# Designing a nanobody against an Imperialibacter DUF6883 protein

The target is a DUF6883 domain-containing protein from Imperialibacter, and the sequence used may be just one of its domains. The binding site combines helices, strands and loops, with both aromatic and charged side chains.

Target sequence: MKVIVEKEKITRYLLNTDHPDGSSKAYFFIKHGFQVNHWKAFENALLAHFEQFQSSNAQEITPFGLKYILTGYIETPNGESVLIKSVWFKEKEANFLKLVTAYPY

Starting nanobody, 115 residues: QVQLQESGGGLVQAGGSLRLSCAVSGITIDFSYMYWYRQAPGKQRELVAIINDDGRTGYADSAKGRFTISRDNTKNTVYLQMDNLKPEDTAVYYCNADALSGEYWGQGTQVTVSS

The two are predicted to dock like this:
């Protein structure tokens, strides 16, 4: 099963300091060394966080698929581990699971 | 401050219809997964319908063919159209969002279906 983080989720929202709803979250991640022009580093950190915490956190079976809610650490470019909550979803007919959102916890 | 405000509940006879609305303020919903849950007295809260950020929908078996979730991102509002209502649909209905900034819940709206 493939686990994905969409580029636009990172560049338009999670690391977008101009987004009206998400700018404080974007500043938080940028403060810890993530950069929008190196979005692949954030993608890799989120994928590693998913891999580390998927088995120790709750899943919800839904009519649309499986929802994963993870509370766990993400490793940052500054070398710090910071606690986040992330939501991931595997749609019933998809061969992949994708990130819905992530935020500091 | 983020608020999810449900409306459109009420008393309706079996076979009737209601349209619930969830007006969202404080965030935009265009990248949120949006949900309707319901909870009948003495029962666990159950997921009724999902609409994802691309507009794809899913329904609990109890809702398929009778309920329709939709979203209007320009009005920052999510809807649940409920048709052919049955007494077992009586519950408090909650709007829920997985948004960029966090998870949010509405206060709920009562739907009562009389036989």
């Amino acid at each position: 099963m493939k686990v994905i983080v969409e580029k636009e989720k990172i560049t338009r929202y999670l690391l977008n300091t101009d987004h009206p709803d998400g700018s404080s979250k974007a500043y938080f991640f940028i403060k810890h060394g993530f950069q929008v022009n190196h979005w692949k580093a954030f993608e890799n950190a989120l994928l590693a966080h998913f891999e580390q915490f998927q088995s120790s956190n709750a899943q919800e079976i839904t009519p649309f698929g499986l929802k994963y809610i993870l509370t766990g650490y993400i490793e940052t470019p500054n070398g710090e581990s910071v606690l986040i909550k992330s939501v991931w979803f595997k749609e019933k007919e998809a061969n992949f699971l994708k990130l819905v959102t992530a935020y500091p916890y | 401050q983020v608020q999810l405000q449900e409306s459109g509940g009420g008393l309706v006879q079996a076979g009737g219809s209601l349209r619930l609305s969830c007006a969202v303020s404080g965030i935009t919903i265009d990248f949120s997964y949006m949900y309707w849950y319901r909870q009948a007295p003495g029962k666990q809260r159950e997921l009724v319908a999902i609409i994802n950020d691309d507009g794809r929908t899913g329904y609990a078996d109890s809702a398929k063919g009778r309920f329709t979730i939709s979203r209007d991102n320009t009005k920052n509002t999510v809807y649940l159209q409920m048709d052919n209502l049955k007494p077992e649909d009586t519950a408090v209905y909650y709007c829920n969002a997985d948004a960029l900034s966090g998870e949010y819940w509405g206060q709920g709206t009562q739907v009562t279906v009389s036989s």

Every structure and binding effect described here comes from prediction, not measurement. Numbering runs sequentially along each chain, not by an antibody scheme, and residues belong to the nanobody unless marked as the target's. Each mutant is built from, and compared with, the best design so far, called the incumbent.

## Aspartate 53 to tyrosine, glycine 102 to isoleucine

Does this pair of replacements improve binding, or is it a liability?

Prediction: It's a serious liability. In the incumbent, Asp53 in CDR2 forms salt bridges with target Lys9 and Lys98, while Gly102 in CDR3 only grazes target Tyr103. The mutant has no reliable pose. Neutral tyrosine cannot form those bridges, a plausible cause, though isoleucine may also contribute.

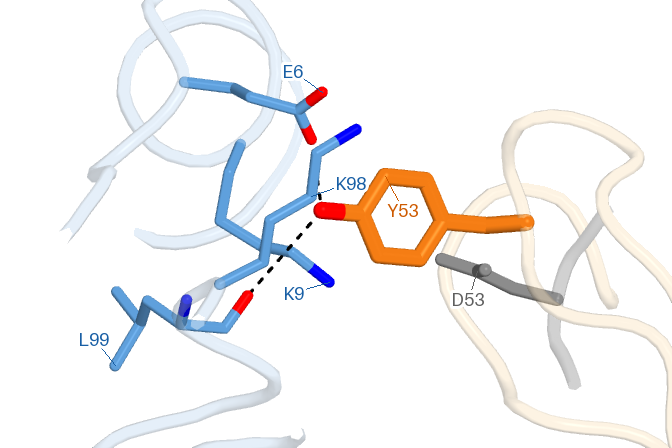
Aspartate 53 to tyrosine near target Glu6, Lys9 and Lys98, with the old side chain gray, the new one orange and target residues blue. Only one of the repeated predictions is pictured each time, with dashes for its possible hydrogen bonds; the text goes by what most predictions agree on, which may be fewer bonds.

## Isoleucine 27 to threonine, glycine 58 to tyrosine

Is this mutant a stronger or weaker binder than the incumbent?

Prediction: Weaker. Ile27 in CDR1 rests against target Asp21, and Gly58 in CDR2 brushes target Phe64. The mutant's placement is uncertain. A ring may not fit where glycine sits, or threonine may pack less well than isoleucine.

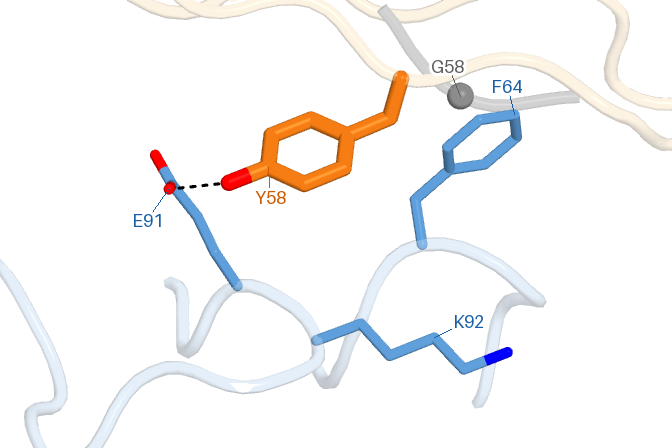
Glycine 58 to tyrosine near target Phe64, Glu91 and Lys92.

## Tyrosine 59 to asparagine, alanine 99 to leucine

Do these replacements affect how the nanobody binds?

Prediction: They seem to: binding improves. Position 59 in CDR2 still skims target Pro63, and position 99 in CDR3 keeps its backbone hydrogen bond to target Thr101. Elsewhere, Tyr33 gains a hydrogen bond to target Glu91 and packing against target Lys98, so the benefit may be indirect. This mutant becomes the incumbent.

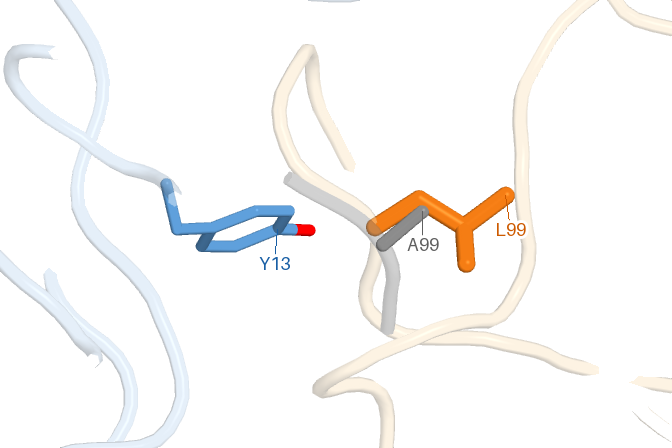
Alanine 99 to leucine near target Tyr13.

## Phenylalanine 31 to valine, leucine 100 to arginine

Plainly put, does this pair help or harm binding?

Prediction: It harms binding badly. Phe31 in CDR1 lies against target Glu8, Arg12 and Tyr13, its backbone hydrogen-bonded to target Lys9. Leu100 in CDR3 packs against target Tyr13 and Gly22 and makes a backbone hydrogen bond to that tyrosine. No dependable pose emerges for the mutant. Shrinking one hydrophobic neighbor of target Tyr13 while charging another probably disrupts this patch.

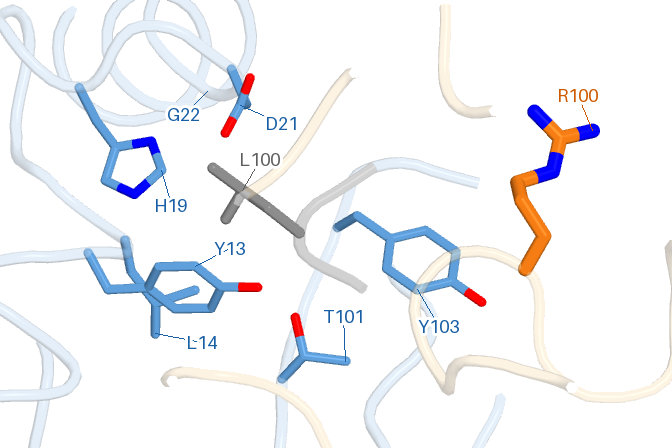
Leucine 100 to arginine near target Tyr13, Leu14 and Gly22, with the mutant laid onto the earlier design's pose.

## Threonine 28 to asparagine, aspartate 98 to serine

Does this mutant bind less well than the incumbent?

Prediction: Yes, less well. Thr28 in CDR1 meets target Asp21 through packing and a backbone hydrogen bond. Asp98 in CDR3 forms a salt bridge with target Lys67 and touches target Val87. The mutant cannot be placed with confidence. Losing the charge pair is a reasonable suspect, though not an isolated one.

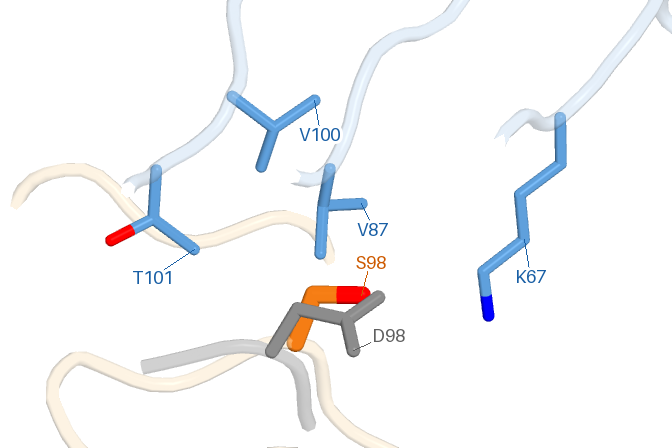
Aspartate 98 to serine near target Lys67 and Val87.

## Phenylalanine 31 to leucine, threonine 57 to valine

Would these replacements compromise the nanobody's hold?

Prediction: Yes, they likely would. Leu31 keeps the backbone bond to target Lys9 and packs against target Arg12 and Tyr13, but no longer reaches target Glu8. Position 57 in CDR2 makes no lasting contact either way. Leu100 loses target Gly22, while Ser101 picks up target Lys25. A flat ring at 31 may cover this helix better than leucine does.

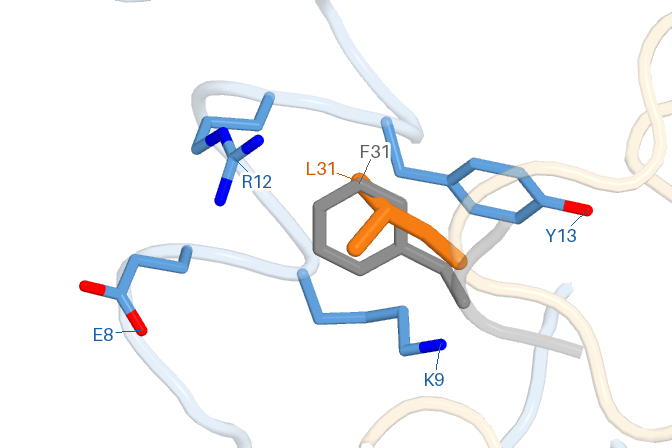
Phenylalanine 31 to leucine near target Glu8, Lys9, Arg12 and Tyr13.

## Isoleucine 27 to leucine, tyrosine 35 to isoleucine

Is this CDR1 pair an improvement or a liability?

Prediction: A liability. Position 27 moves from target Asp21 to target Tyr13, position 35 loses its light touch on target Lys67 and Phe89, and the pose shifts. Leu99 now packs against those last two residues, but Thr28 and Leu100 lose their backbone bonds to target Asp21 and Tyr13, and Asp98 leaves target Val87. The new packing apparently fails to repay these losses.

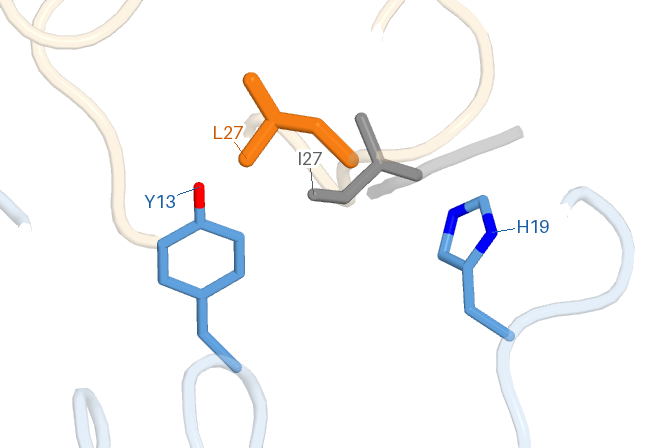
Isoleucine 27 to leucine near target Tyr13 and His19, with the old binder laid onto the new pose.

## Phenylalanine 31 to asparagine, leucine 100 to phenylalanine

Is this mutant stronger or weaker than the incumbent?

Prediction: Weaker. Asn31 retains target Lys9 and Tyr13 but gives up target Glu8 and Arg12. Phe100 keeps leucine's contacts and adds target Leu14, Asp21 and Lys25, including a backbone bond to the lysine. Tyr35 also settles against target Lys67. Extra contacts do not guarantee a better design, and the missing ring at 31 may outweigh them.

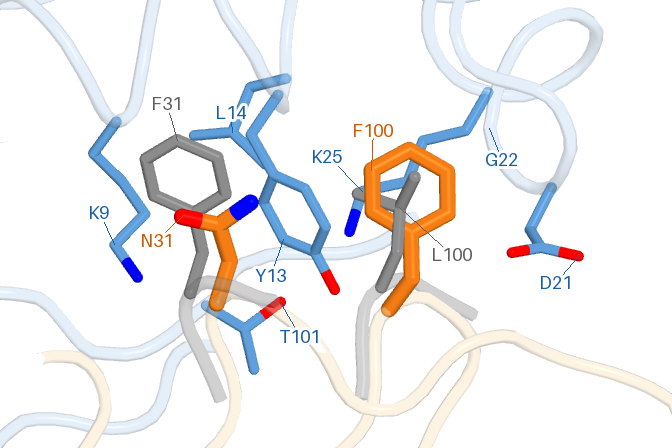
Leucine 100 to phenylalanine and phenylalanine 31 to asparagine near target Lys9, Tyr13, Leu14 and Lys25.

## Phenylalanine 31 to tyrosine, glycine 58 to phenylalanine

Do these replacements make a difference to binding?

Prediction: They seem to: binding weakens sharply, with no trustworthy pose. Tyrosine preserves the ring that lies against target Arg12 and Tyr13, whereas phenylalanine adds bulk beside target Phe64. Both mutants with a ring at 58 fare poorly, suggesting little room there.

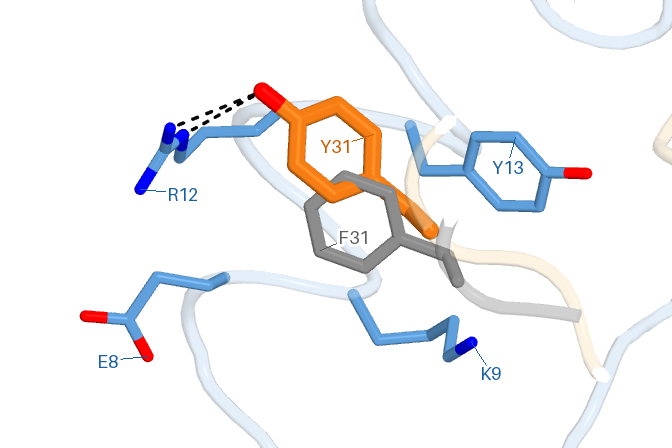
Phenylalanine 31 to tyrosine near target Glu8, Lys9, Arg12 and Tyr13.

## Leucine 99 to phenylalanine, leucine 100 to proline

Does this CDR3 pair help or harm?

Prediction: It harms binding. Phe99 loses the backbone bond to target Thr101 and only grazes the surface. Pro100 packs against target Tyr13 and Leu14, but loses target Gly22 and the backbone bond to target Tyr13. Tyr35 gains packing on target Lys67. Giving up two neighboring backbone bonds may be too costly.

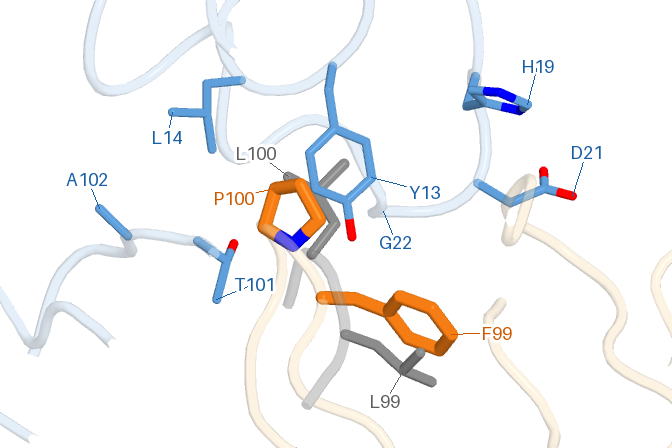
Leucine 100 to proline and leucine 99 to phenylalanine near target Tyr13, Leu14 and Thr101.

## Tyrosine 33 to asparagine, asparagine 59 to tyrosine

Does this mutant bind less well than the incumbent?

Prediction: Yes, far less well, and its pose is unresolved. Tyr33 in CDR1 packs against target Phe89, Lys98 and Val100 and hydrogen-bonds to target Glu91. Asparagine is probably too short to do both jobs. The other replacement restores the starting residue at the fringe, beside target Pro63.

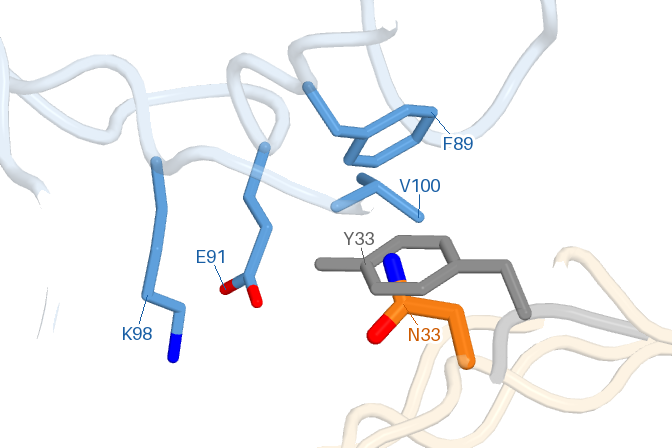
Tyrosine 33 to asparagine near target Phe89, Glu91, Lys98 and Val100.

## Tyrosine 33 to phenylalanine, leucine 100 to glutamine

Would this pair loosen the nanobody's hold?

Prediction: Yes, severely, leaving no credible pose. Phenylalanine keeps the ring but lacks the hydroxyl that can bond to target Glu91. Glutamine puts a polar group where leucine packs against target Tyr13. Either could be responsible.

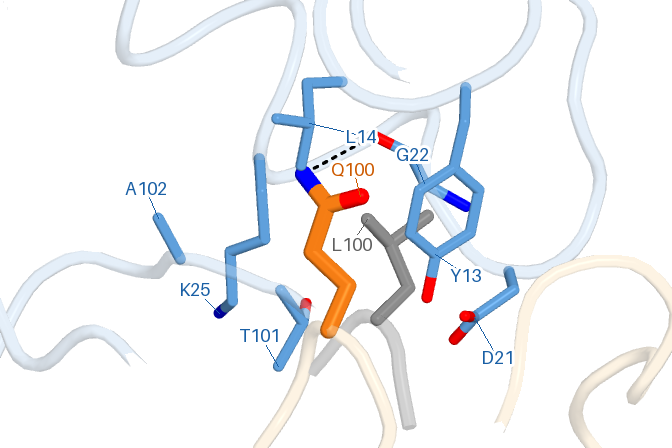
Leucine 100 to glutamine near target Tyr13, Leu14 and Gly22.

## Tyrosine 33 to asparagine, serine 101 to glycine

Do these replacements improve binding, or are they a liability?

Prediction: They are a major liability, and the mutant cannot be placed reliably. Ser101 in CDR3 makes only glancing contact with target Lys25 and Tyr103. Every mutant lacking Tyr33 fares much worse, which points to its ring and hydroxyl as an anchor.

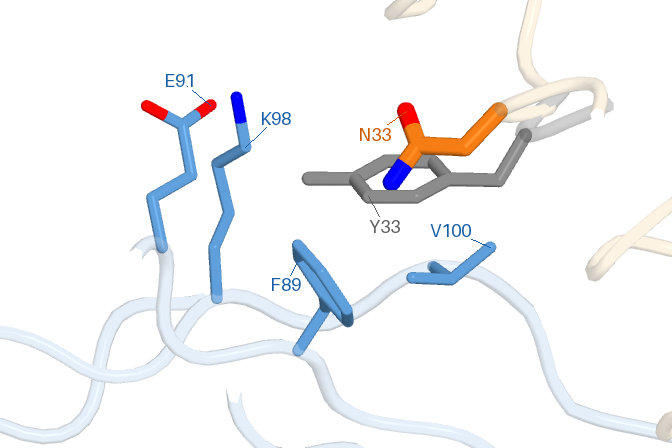
Tyrosine 33 to asparagine near target Phe89, Glu91, Lys98 and Val100.

## Leucine 100 to proline, serine 101 to glutamine

Is this a stronger or weaker binder than the incumbent?

Prediction: Stronger. Pro100 again packs against target Tyr13 and Leu14 without leucine's backbone bond. The longer Gln101 hydrogen-bonds to the backbone of target Gly22 and packs against that glycine and target Lys25. Ile27 and Thr28 gain packing on target Tyr13, while Ile27's contact and Thr28's backbone bond move there from target Asp21.

Proline also appears in the weaker Phe99 mutant, so its value seems to depend on its neighbors. This mutant becomes the incumbent.

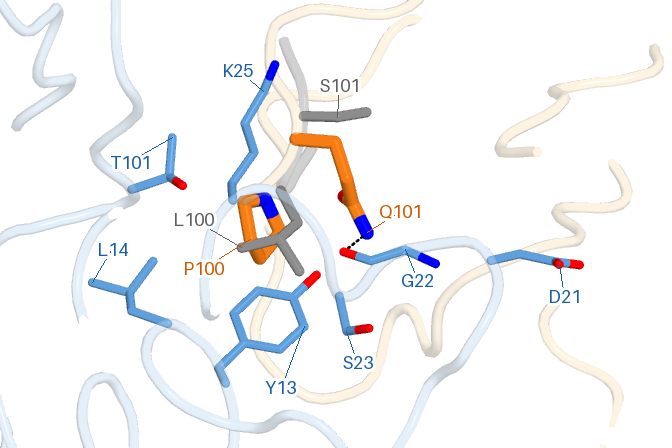
Leucine 100 to proline and serine 101 to glutamine near target Tyr13, Leu14, Gly22 and Lys25.

## Glycine 26 to serine, serine 32 to arginine

Does this CDR1 pair affect binding?

Prediction: It seems to: binding weakens greatly, and no clear pose remains. Gly26 skirts target His19, Asp21 and Gly22, while Ser32 sits against target Tyr13. Arginine may overcrowd that spot, or the loop may need glycine's flexibility.

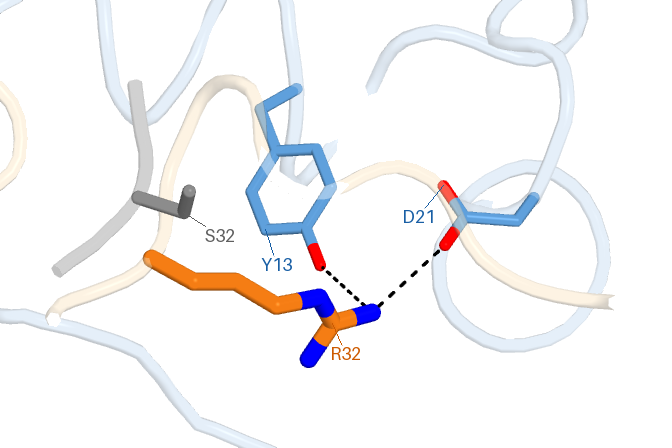
Serine 32 to arginine near target Tyr13 and Asp21.

## Aspartate 53 to tryptophan, arginine 56 to tryptophan

Do two tryptophans in CDR2 help or harm?

Prediction: They do considerable harm, leaving the pose uncertain. Asp53 bridges target Lys9 and Lys98, despite the like charge of nearby target Glu6. Arg56 pairs with target Glu91 and lies against target Phe64. Bulky neutral rings can supply none of these salt bridges, which likely explains the decline.

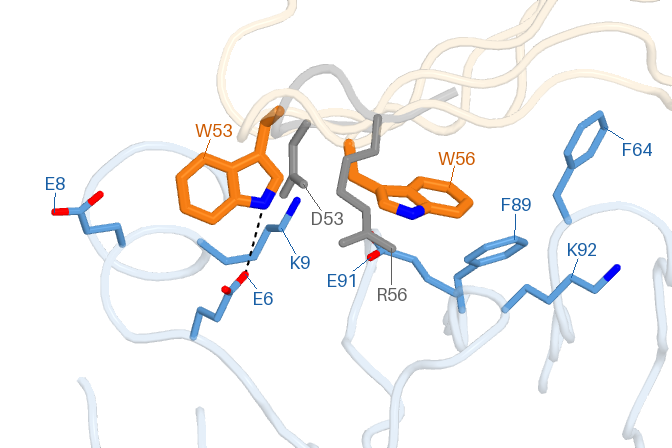
Aspartate 53 and arginine 56 to tryptophan near target Glu6, Lys9, Phe64 and Glu91.

## Isoleucine 29 to phenylalanine, threonine 57 to methionine

Does this mutant bind less well than the incumbent?

Prediction: Yes, much less well, with no settled pose. Ile29 in CDR1 and Thr57 in CDR2 merely brush target Tyr13 and Phe64, respectively. Such faint contacts do not explain the result.

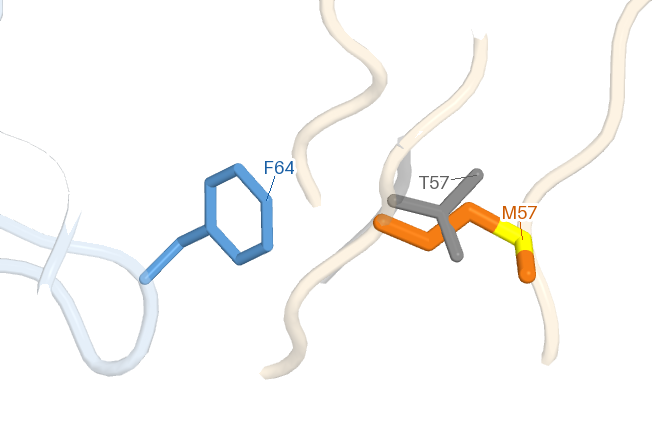
Threonine 57 to methionine near target Phe64.

## Phenylalanine 31 to tyrosine, aspartate 54 to serine

Would these replacements compromise the nanobody's hold?

Prediction: Unlikely; the hold would probably tighten. Tyr31 keeps the backbone bond to target Lys9 and the packing on target Arg12 and Tyr13, though not target Glu8. In CDR2, Ser54 gives up aspartate's faint contact with target Lys98. Elsewhere, Gln101 stops packing against target Gly22 and Lys25.

These contacts do not account for the gain. Still, Tyr31 is tolerated here, which casts more suspicion on Phe58 in the earlier pairing. This mutant becomes the incumbent.

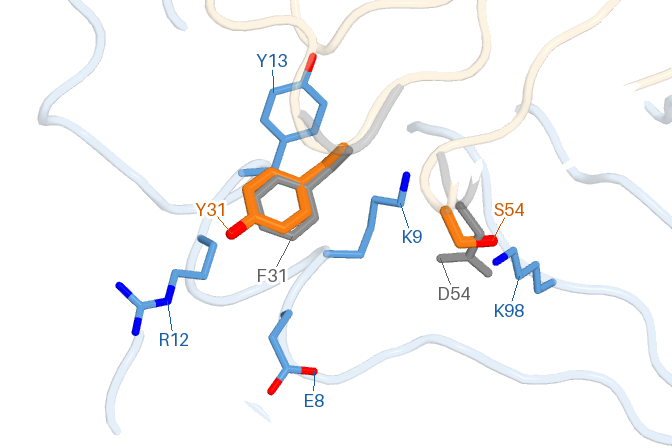
Phenylalanine 31 to tyrosine and aspartate 54 to serine near target Lys9, Arg12, Tyr13 and Lys98.

## The resulting design

That last incumbent is the best design overall. It carries Tyr31, Ser54, Asn59, Leu99, Pro100 and Gln101, and is predicted to bind far better than the start, with moderate confidence in its modelled interface.

Final sequence: QVQLQESGGGLVQAGGSLRLSCAVSGITIDYSYMYWYRQAPGKQRELVAIINDSGRTGNADSAKGRFTISRDNTKNTVYLQMDNLKPEDTAVYYCNADLPQGEYWGQGTQVTVSS

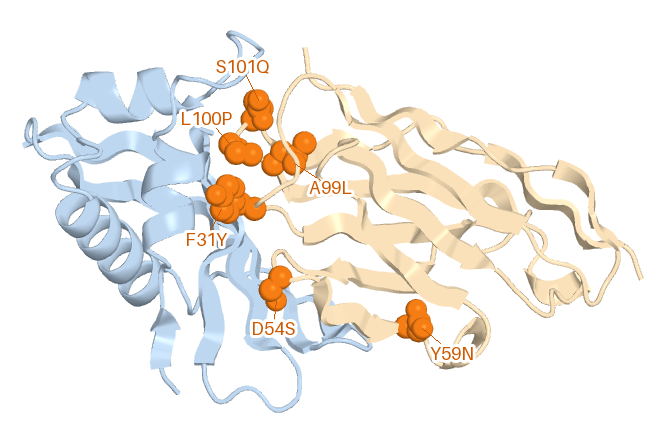
The whole final complex, with the target pale blue, the binder pale orange and side chains that differ from the start as orange spheres.

## What this target wants from a binder

Because the replacements come in pairs, each preference is an inference. Around target Tyr13, the predictions favor close packing from Ile27, Thr28, a small Ser32 and an aromatic residue at 31. Pro100 completes this patch when flanked by Leu99, which keeps the backbone bond to target Thr101, and Gln101, which ends up against target Ser23.

Across the target's strands, they favor Tyr33, with its ring on target Phe89 and Val100 and its hydrogen bond to target Glu91. They also favor matched charges: Asp53 for target Lys9 and Lys98, Arg56 for target Glu91, and Asp98 for target Lys67. Tyr37, Leu47, Ile50 and Asn52 add modelled contacts but are never varied.

The predictions argue against replacing Tyr33, trading salt bridges for neutral side chains, removing the ring at 31, placing arginine or glutamine at 100, and adding bulk at 32 or 58.